The target is bacterial molybdopterin-guanine dinucleotide biosynthesis protein B: MTKIKAKVPIIGFSAYSGTGKTTLLLKIIPLLKKRGFEVGVIKHAHHTFEIDQPGKDSFEIRKAGASQMLISSKTRWALMVEQEKEKQEKRLEEYIAQLDQDKLDIILVEGFKSEAIPKIELHRPSLNHPLIYEDDDSVIAVATDAPLNNKTTLPILDLNNHKAITDFIIEIINKK

The starting design is a 79-residue minibinder: SEDEFYEAQRALLRALELAVEAGDREAAERFLEEAAENMIRLEGKLDLLARAPLERRARKFYSEEEFDALIEEVRRRLQ

The predicted pose of the binder on its target:
Amino acid sequence: MTKIKAKVPIIGFSAYSGTGKTTLLLKIIPLLKKRGFEVGVIKHAHHTFEIDQPGKDSFEIRKAGASQMLISSKTRWALMVEQEKEKQEKRLEEYIAQLDQDKLDIILVEGFKSEAIPKIELHRPSLNHPLIYEDDDSVIAVATDAPLNNKTTLPILDLNNHKAITDFIIEIINKK
Amino acid sequence: SEDEFYEAQRALLRALELAVEAGDREAAERFLEEAAENMIRLEGKLDLLARAPLERRARKFYSEEEFDALIEEVRRRLQ
């Protein structure tokens, strides 16, 4: 049972590596923005990552041991929080709570495969990966670049038709 | 053109947001009604203009029921 609490709709994107999750997000976010949506994004990184570079003040202050680092300018700010290496990874709901949802119309999630949020599966049959929806009831549509071998009642979207995928997302948000 | 309609709608959404932040209920209502009219007039002609960005910005002054009533009133007027 999905128990994630959010003030705005959440749509996930699930795919095997190399299918094009990030590429798709880079195409649909501008289309949502054009239609008046303010979009939040949460991305799961599988490995450690750096936002700043050695030699920059923010990096050096953080490496000196700051547990939290807030950096701001006129046009943006960022908060970096160091997490304990040996602790269990936090659930998606905890990261959703960090977003200023009063300023957003939708949250898009890349990754967090085990979370039961409504999600669009990206699939390229030529890559010979299994279909995710067969083992994940939270999949609400499949975006594919070729016909599927399996029968399904799920909506089938053209992975290369970014406008149609955007329209599908908006229809889900606007249902009344 | 299509882009001009989307740009106009985004401008109205910004104006609505600013009016709400300023507590200017009369201005917010005017901007909300105009944006709702644009949304309704363009149904079926352009890519769907989304009601969610409009509703979110109006939420401080309008409950969900009040927003729905406003949309229906605008729809009735435009027939």

The site spans target K34 to E38, the target's D102–D105 loop, and a helical stretch from K163 to N174. The binder meets it mainly with a loop around positions 47–50 and the start of helix 3. All structures and binding effects here are computed predictions, not measurements. Edits are always in the binder, and each round starts from the best design so far, the template.

Round 1 tries D47Y, A50L, A52Y and R57N. D47 forms salt bridges with target R35 and K163, A50 rests on target F37, A52 grazes the surface, and R57 pairs with target D105. Predicted binding is judged worse than the template's. The variant has no reliable placement, but lost charge pairs and added bulk are both plausible causes.

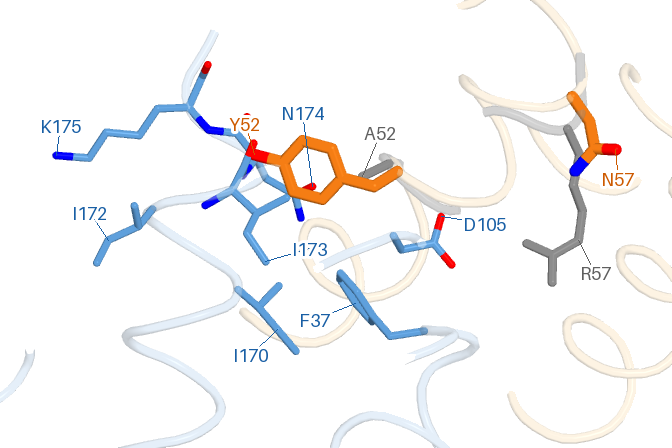
A52Y and R57N overlaid on the earlier pose near target F37, D105 and N174, with old side chains gray, new ones orange and target residues blue. Here and below, any dashes link polar atoms that lie close in one sampled model; the text counts only contacts that most of the models share.

Round 2 brings R10K, D47P and P53K. R10 hydrogen bonds to the backbone of target K34, D47 has its salt bridges, and P53 sits against target G36, F37 and D105. If you make these edits, predicted binding goes down. The pose is uncertain, though a flexible lysine may be a poor substitute for proline's compact ring.

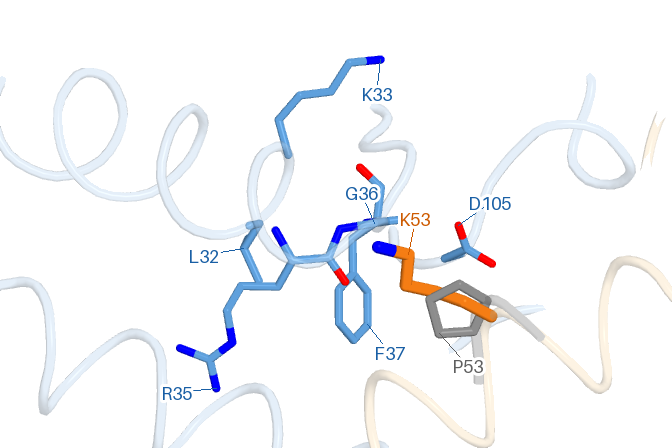
P53K overlaid on the earlier pose near target G36, F37 and D105.

Round 3 pairs D3R with L49Q. D3 forms a salt bridge with target K34, while L49 only brushes target N174. The model says the pair weakens the interface, leaving no dependable pose. Arginine might repel target K34, but L49Q could equally be responsible.

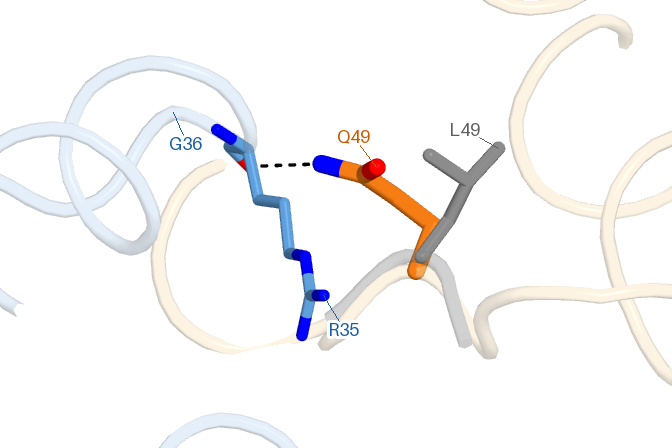
L49Q with target R35 and G36.

Round 4 combines L13A, D47E, P53F and R56K. L13 skims target G36, and D47 and P53 sit as before. R56 pairs with target D105 and hydrogen bonds to the backbone of target D102 and L104. Computed binding trails the template's, and the placement is unresolved. Both charges are preserved, so shape may matter: lysine, for instance, cannot reproduce arginine's spread of hydrogen bonds.

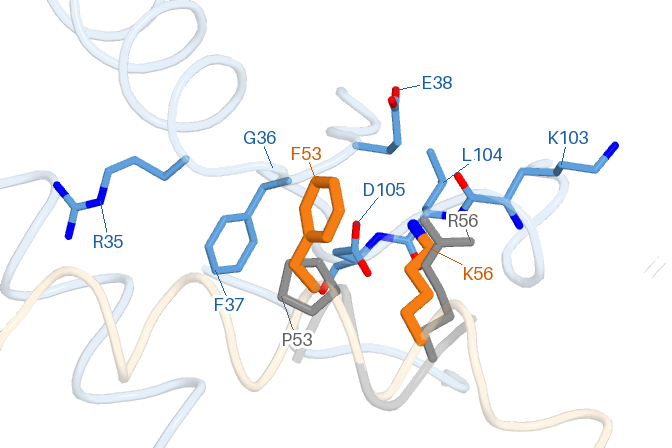
R56K and P53F overlaid on the earlier pose near target F37, K103 and D105.

Round 5 tries L46I, A50P, F61L and E73R. Only A50 has a steady contact, with target F37. This binder is predicted to outbind the template, and all four edits carry forward. P50 keeps that contact, and binder E43 gains a salt bridge with target R35. Meanwhile D3 and R10 lose their polar contacts with target K34, and Y6 leaves target R35. Proline may stiffen the loop in a useful shape, though its contribution is not isolated.

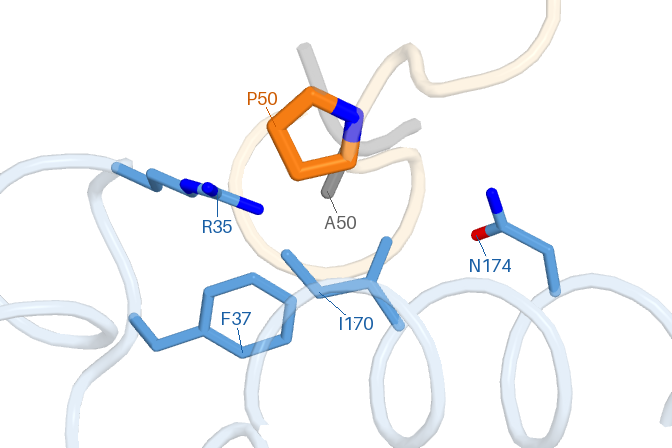
A50P with target R35, F37, I170 and N174.

Round 6 makes Y6F, L48E, L49E and R51Q. Y6 leans on target K34, and L48 on target D167 and E171. The backbones of L49 and R51 hydrogen bond to target N174. Modelled binding is judged far worse, with no trustworthy pose. Adding two carboxylates near the target's acidic D167 and E171 is a likely problem.

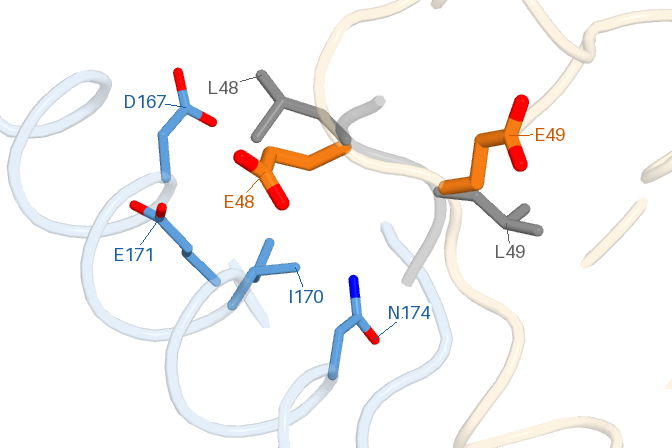
L48E and L49E with target D167, I170, E171 and N174.

Round 7 takes L42V, K45S and R51Q. L42 and K45 have no lasting target contact, while R51 lies against target N174 and bonds to it through the backbone. With these edits, predicted binding goes up sharply, and the variant becomes the template. Q51 still touches target N174, without the hydrogen bond. Binder M39 replaces E43 in packing against target R35, and E55 pairs with target K176. The smaller residues at 42 and 45 may let helix 2 settle differently. R51Q alone evidently does not account for round 6.

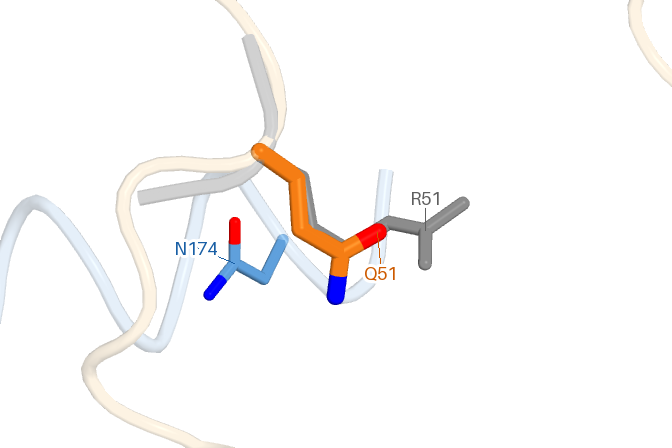
R51Q beside target N174.

Round 8 tests P50W, P53A, E55K and R56E. P50 nestles against target R35 and F37, P53 covers target G36, F37 and D105, and E55 and R56 pair with target K176 and D105 respectively. The model says the interface weakens greatly. No clear pose emerges, but both charge reversals would turn attraction into repulsion, and both prolines are gone.

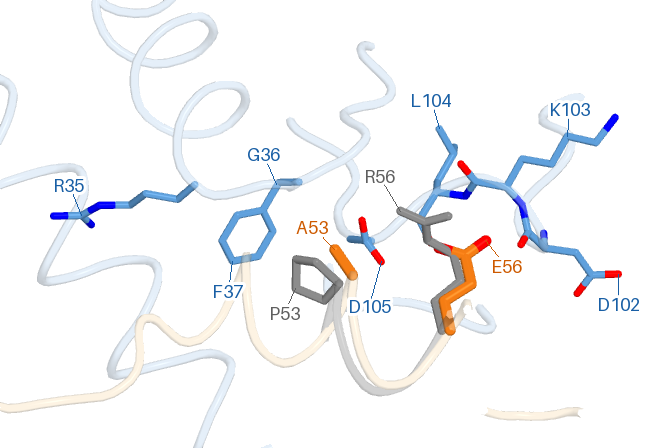
R56E and P53A overlaid on the earlier pose near target F37, K103 and D105.

Round 9 introduces Y6S, L48Y, A52Y and P53Y. Y6 contacts target K34, L48 contacts target D167 and E171, and A52 and P53 lie by target F37 and D105. Predicted binding falls far behind the template's. The placement is uncertain, and I suspect three tyrosines crowd a surface fitted by smaller residues.

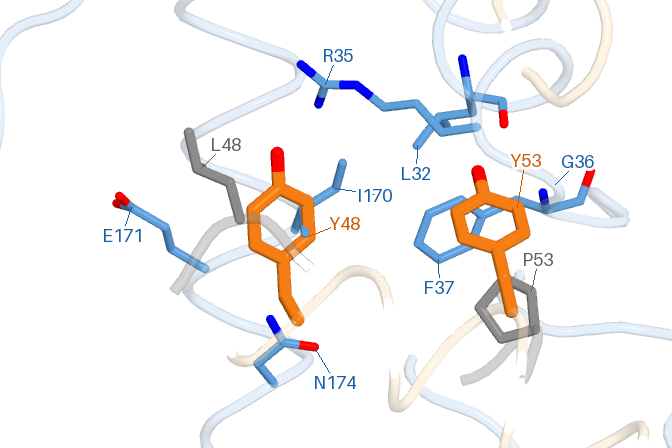
L48Y and P53Y overlaid on the earlier pose near target F37, I170 and E171.

Round 10 pairs L49F with A52G. L49 bonds to target N174 through its backbone, and A52 lightly touches target F37 and D105. This binder is expected to underperform the template badly, and it finds no convincing pose. The aromatic ring could distort the loop, while glycine could loosen the start of helix 3.

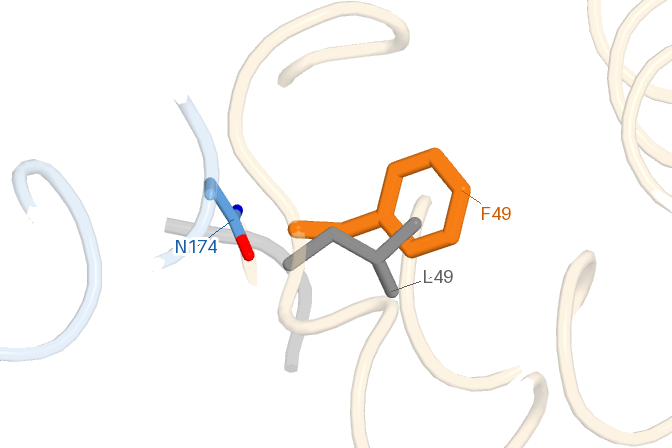
L49F beside target N174.

Round 11 makes L13Y, L48P, P53D and E64V. L13 and E64 just reach target G36 and K176 respectively, L48 rests on target D167 and E171, and P53 on target G36, F37 and D105. Computed binding is judged far worse, with the pose unsettled. Aspartate would face the like charge of target D105, and another proline may bend the loop away.

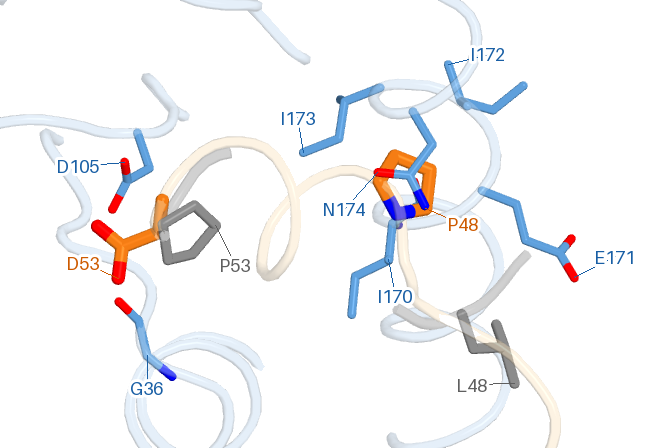
P53D and L48P overlaid on the earlier pose near target G36, D105 and E171.

Round 12 tries D47E and Q51G. D47 now hydrogen bonds to target N174 through its backbone, and Q51 lies against the same residue. If you make both, predicted binding drops steeply. There is no firm pose to inspect, but glycine removes the packing side chain, and a longer acid may not suit the loop.

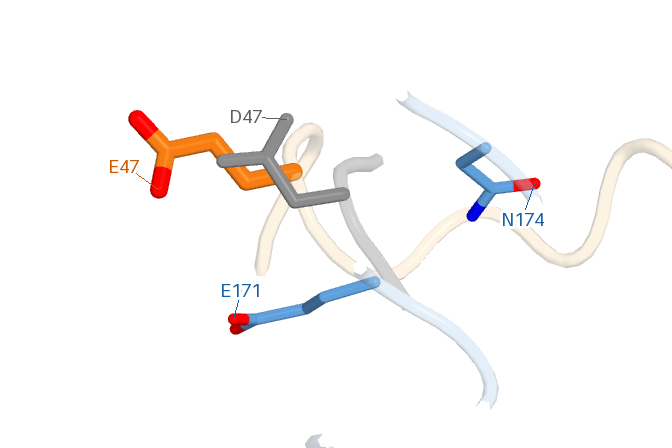
D47E with target E171 and N174.

Round 13 combines L49I and P53L. L49 has its backbone bond to target N174, and P53 its patch of target G36, F37 and D105. The model says the interface is much weaker and cannot place the binder with confidence. Both replacements are hydrophobic, which suggests that shape or backbone preference matters here too.

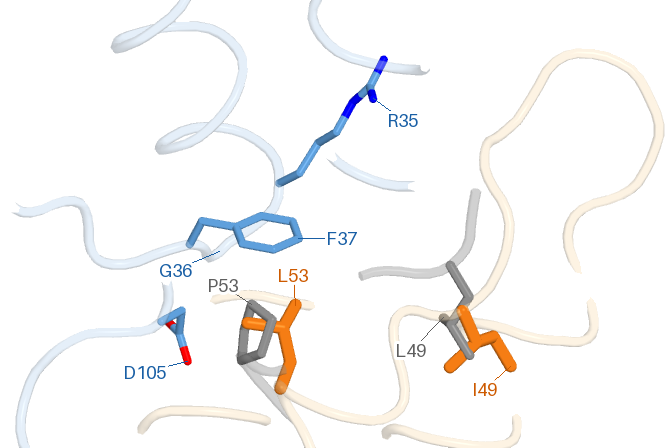
P53L and L49I with target R35, G36, F37 and D105.

Round 14 is E55Q alone, changing a residue that forms a salt bridge with target K176. Predicted binding surpasses the template's, so the edit stays. Q55 has no steady target contact, but binder R59 gains a hydrogen bond to the backbone of target D102. Removing the charge may free R59 or let helix 3 shift toward that loop. Either way, the salt bridge appears dispensable.

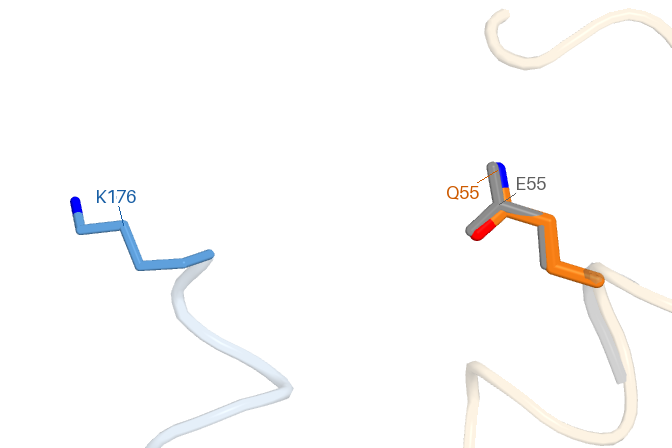
E55Q with target K176.

Round 15 tries L48M and L49F. L48 touches target D167 and E171, and L49's backbone bonds to target N174. The binder is predicted to underperform the template by a wide margin. M48 keeps only target E171, while F49 retains the backbone bond. Binder D47 loses its bond to target N174, E43 its salt bridge with target K163, and M39 its contact with target R35. New contacts from D3, Y6 and R56 apparently do not compensate. Both L49F variants fare poorly, hinting that the ring unsettles the loop, though neither isolates it.

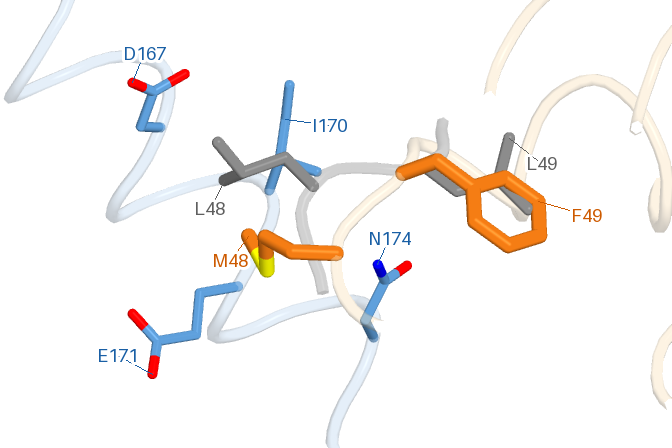
L48M and L49F with target D167, I170, E171 and N174.

Round 16 makes Q51R and L70V. Q51 lies against target N174, and L70 has no regular target contact. Modelled binding is judged better, and both edits are kept. R51 touches the same target residue, so the contacts do not explain the gain. Since the opposite swap was part of round 7's improvement, position 51 seems to accept either side chain.

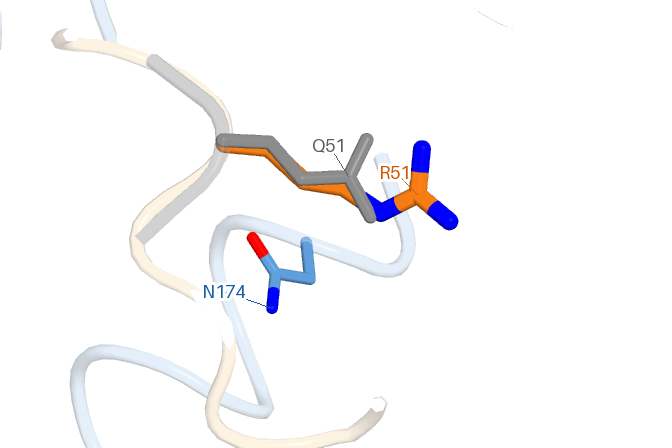
Q51R beside target N174.

Round 17 combines D3N, L48K, A52S and R57L. L48 rests on target D167 and E171, and A52 on target D105. D3 has only a faint contact with target K34, as does R57 with target G36 and E38. With these edits, predicted binding goes down a long way. S52 hydrogen bonds to target D105, and binder R51 and R56 gain hydrogen bonds too. However, K48 forms no salt bridge with the target's acids and only grazes target I170 and N174. Binder E43, D47 and P50 lose contacts with target K163, N174 and R35 respectively. Losing leucine's packing may displace the loop.

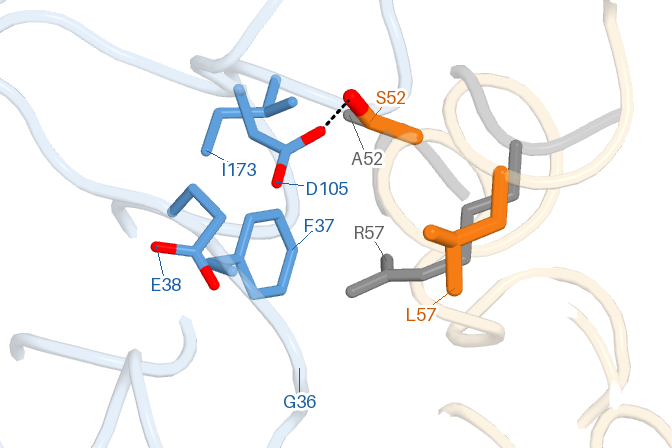
A52S and R57L with target G36, F37, E38 and D105.

The best design overall is the one from round 16: SEDEFYEAQRALLRALELAVEAGDREAAERFLEEAAENMIRVEGSIDLLPRAPLQRRARKLYSEEEFDAVIERVRRRLQ

It carries L42V, K45S, L46I, A50P, E55Q, F61L, L70V and E73R, with position 51 back at arginine. Its predicted binding is far better than the starting design's, and its modelled interface is confident.

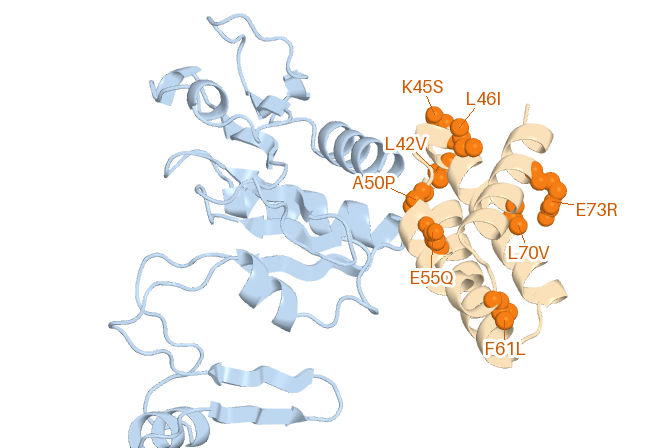
The final complex, with the target pale blue, the binder pale orange and side chains that differ from the start as orange spheres.

For this target, the predictions favor a compact binder loop running into helix 3. Leucine at 48 lies on target D167 and E171, the backbones of D47 and L49 bond to target N174, and arginine or glutamine at 51 packs beside it. Prolines at 50 and 53 cover target F37, with a small alanine at 52 against target D105. Around that core, they favor an acid at 43 for target R35 and K163, arginine at 56 for target D105, and arginine at 59 for the backbone of target D102. Neutral glutamine beats glutamate at 55, and Y6 supplies packing on target K34.

The predictions argue against aromatics or glycine across positions 47–53, acids facing the target's acidic patches, and replacing L48, L49 or P53, even conservatively. Those warnings come from combined edits, so they apply more firmly to the region than to any single position.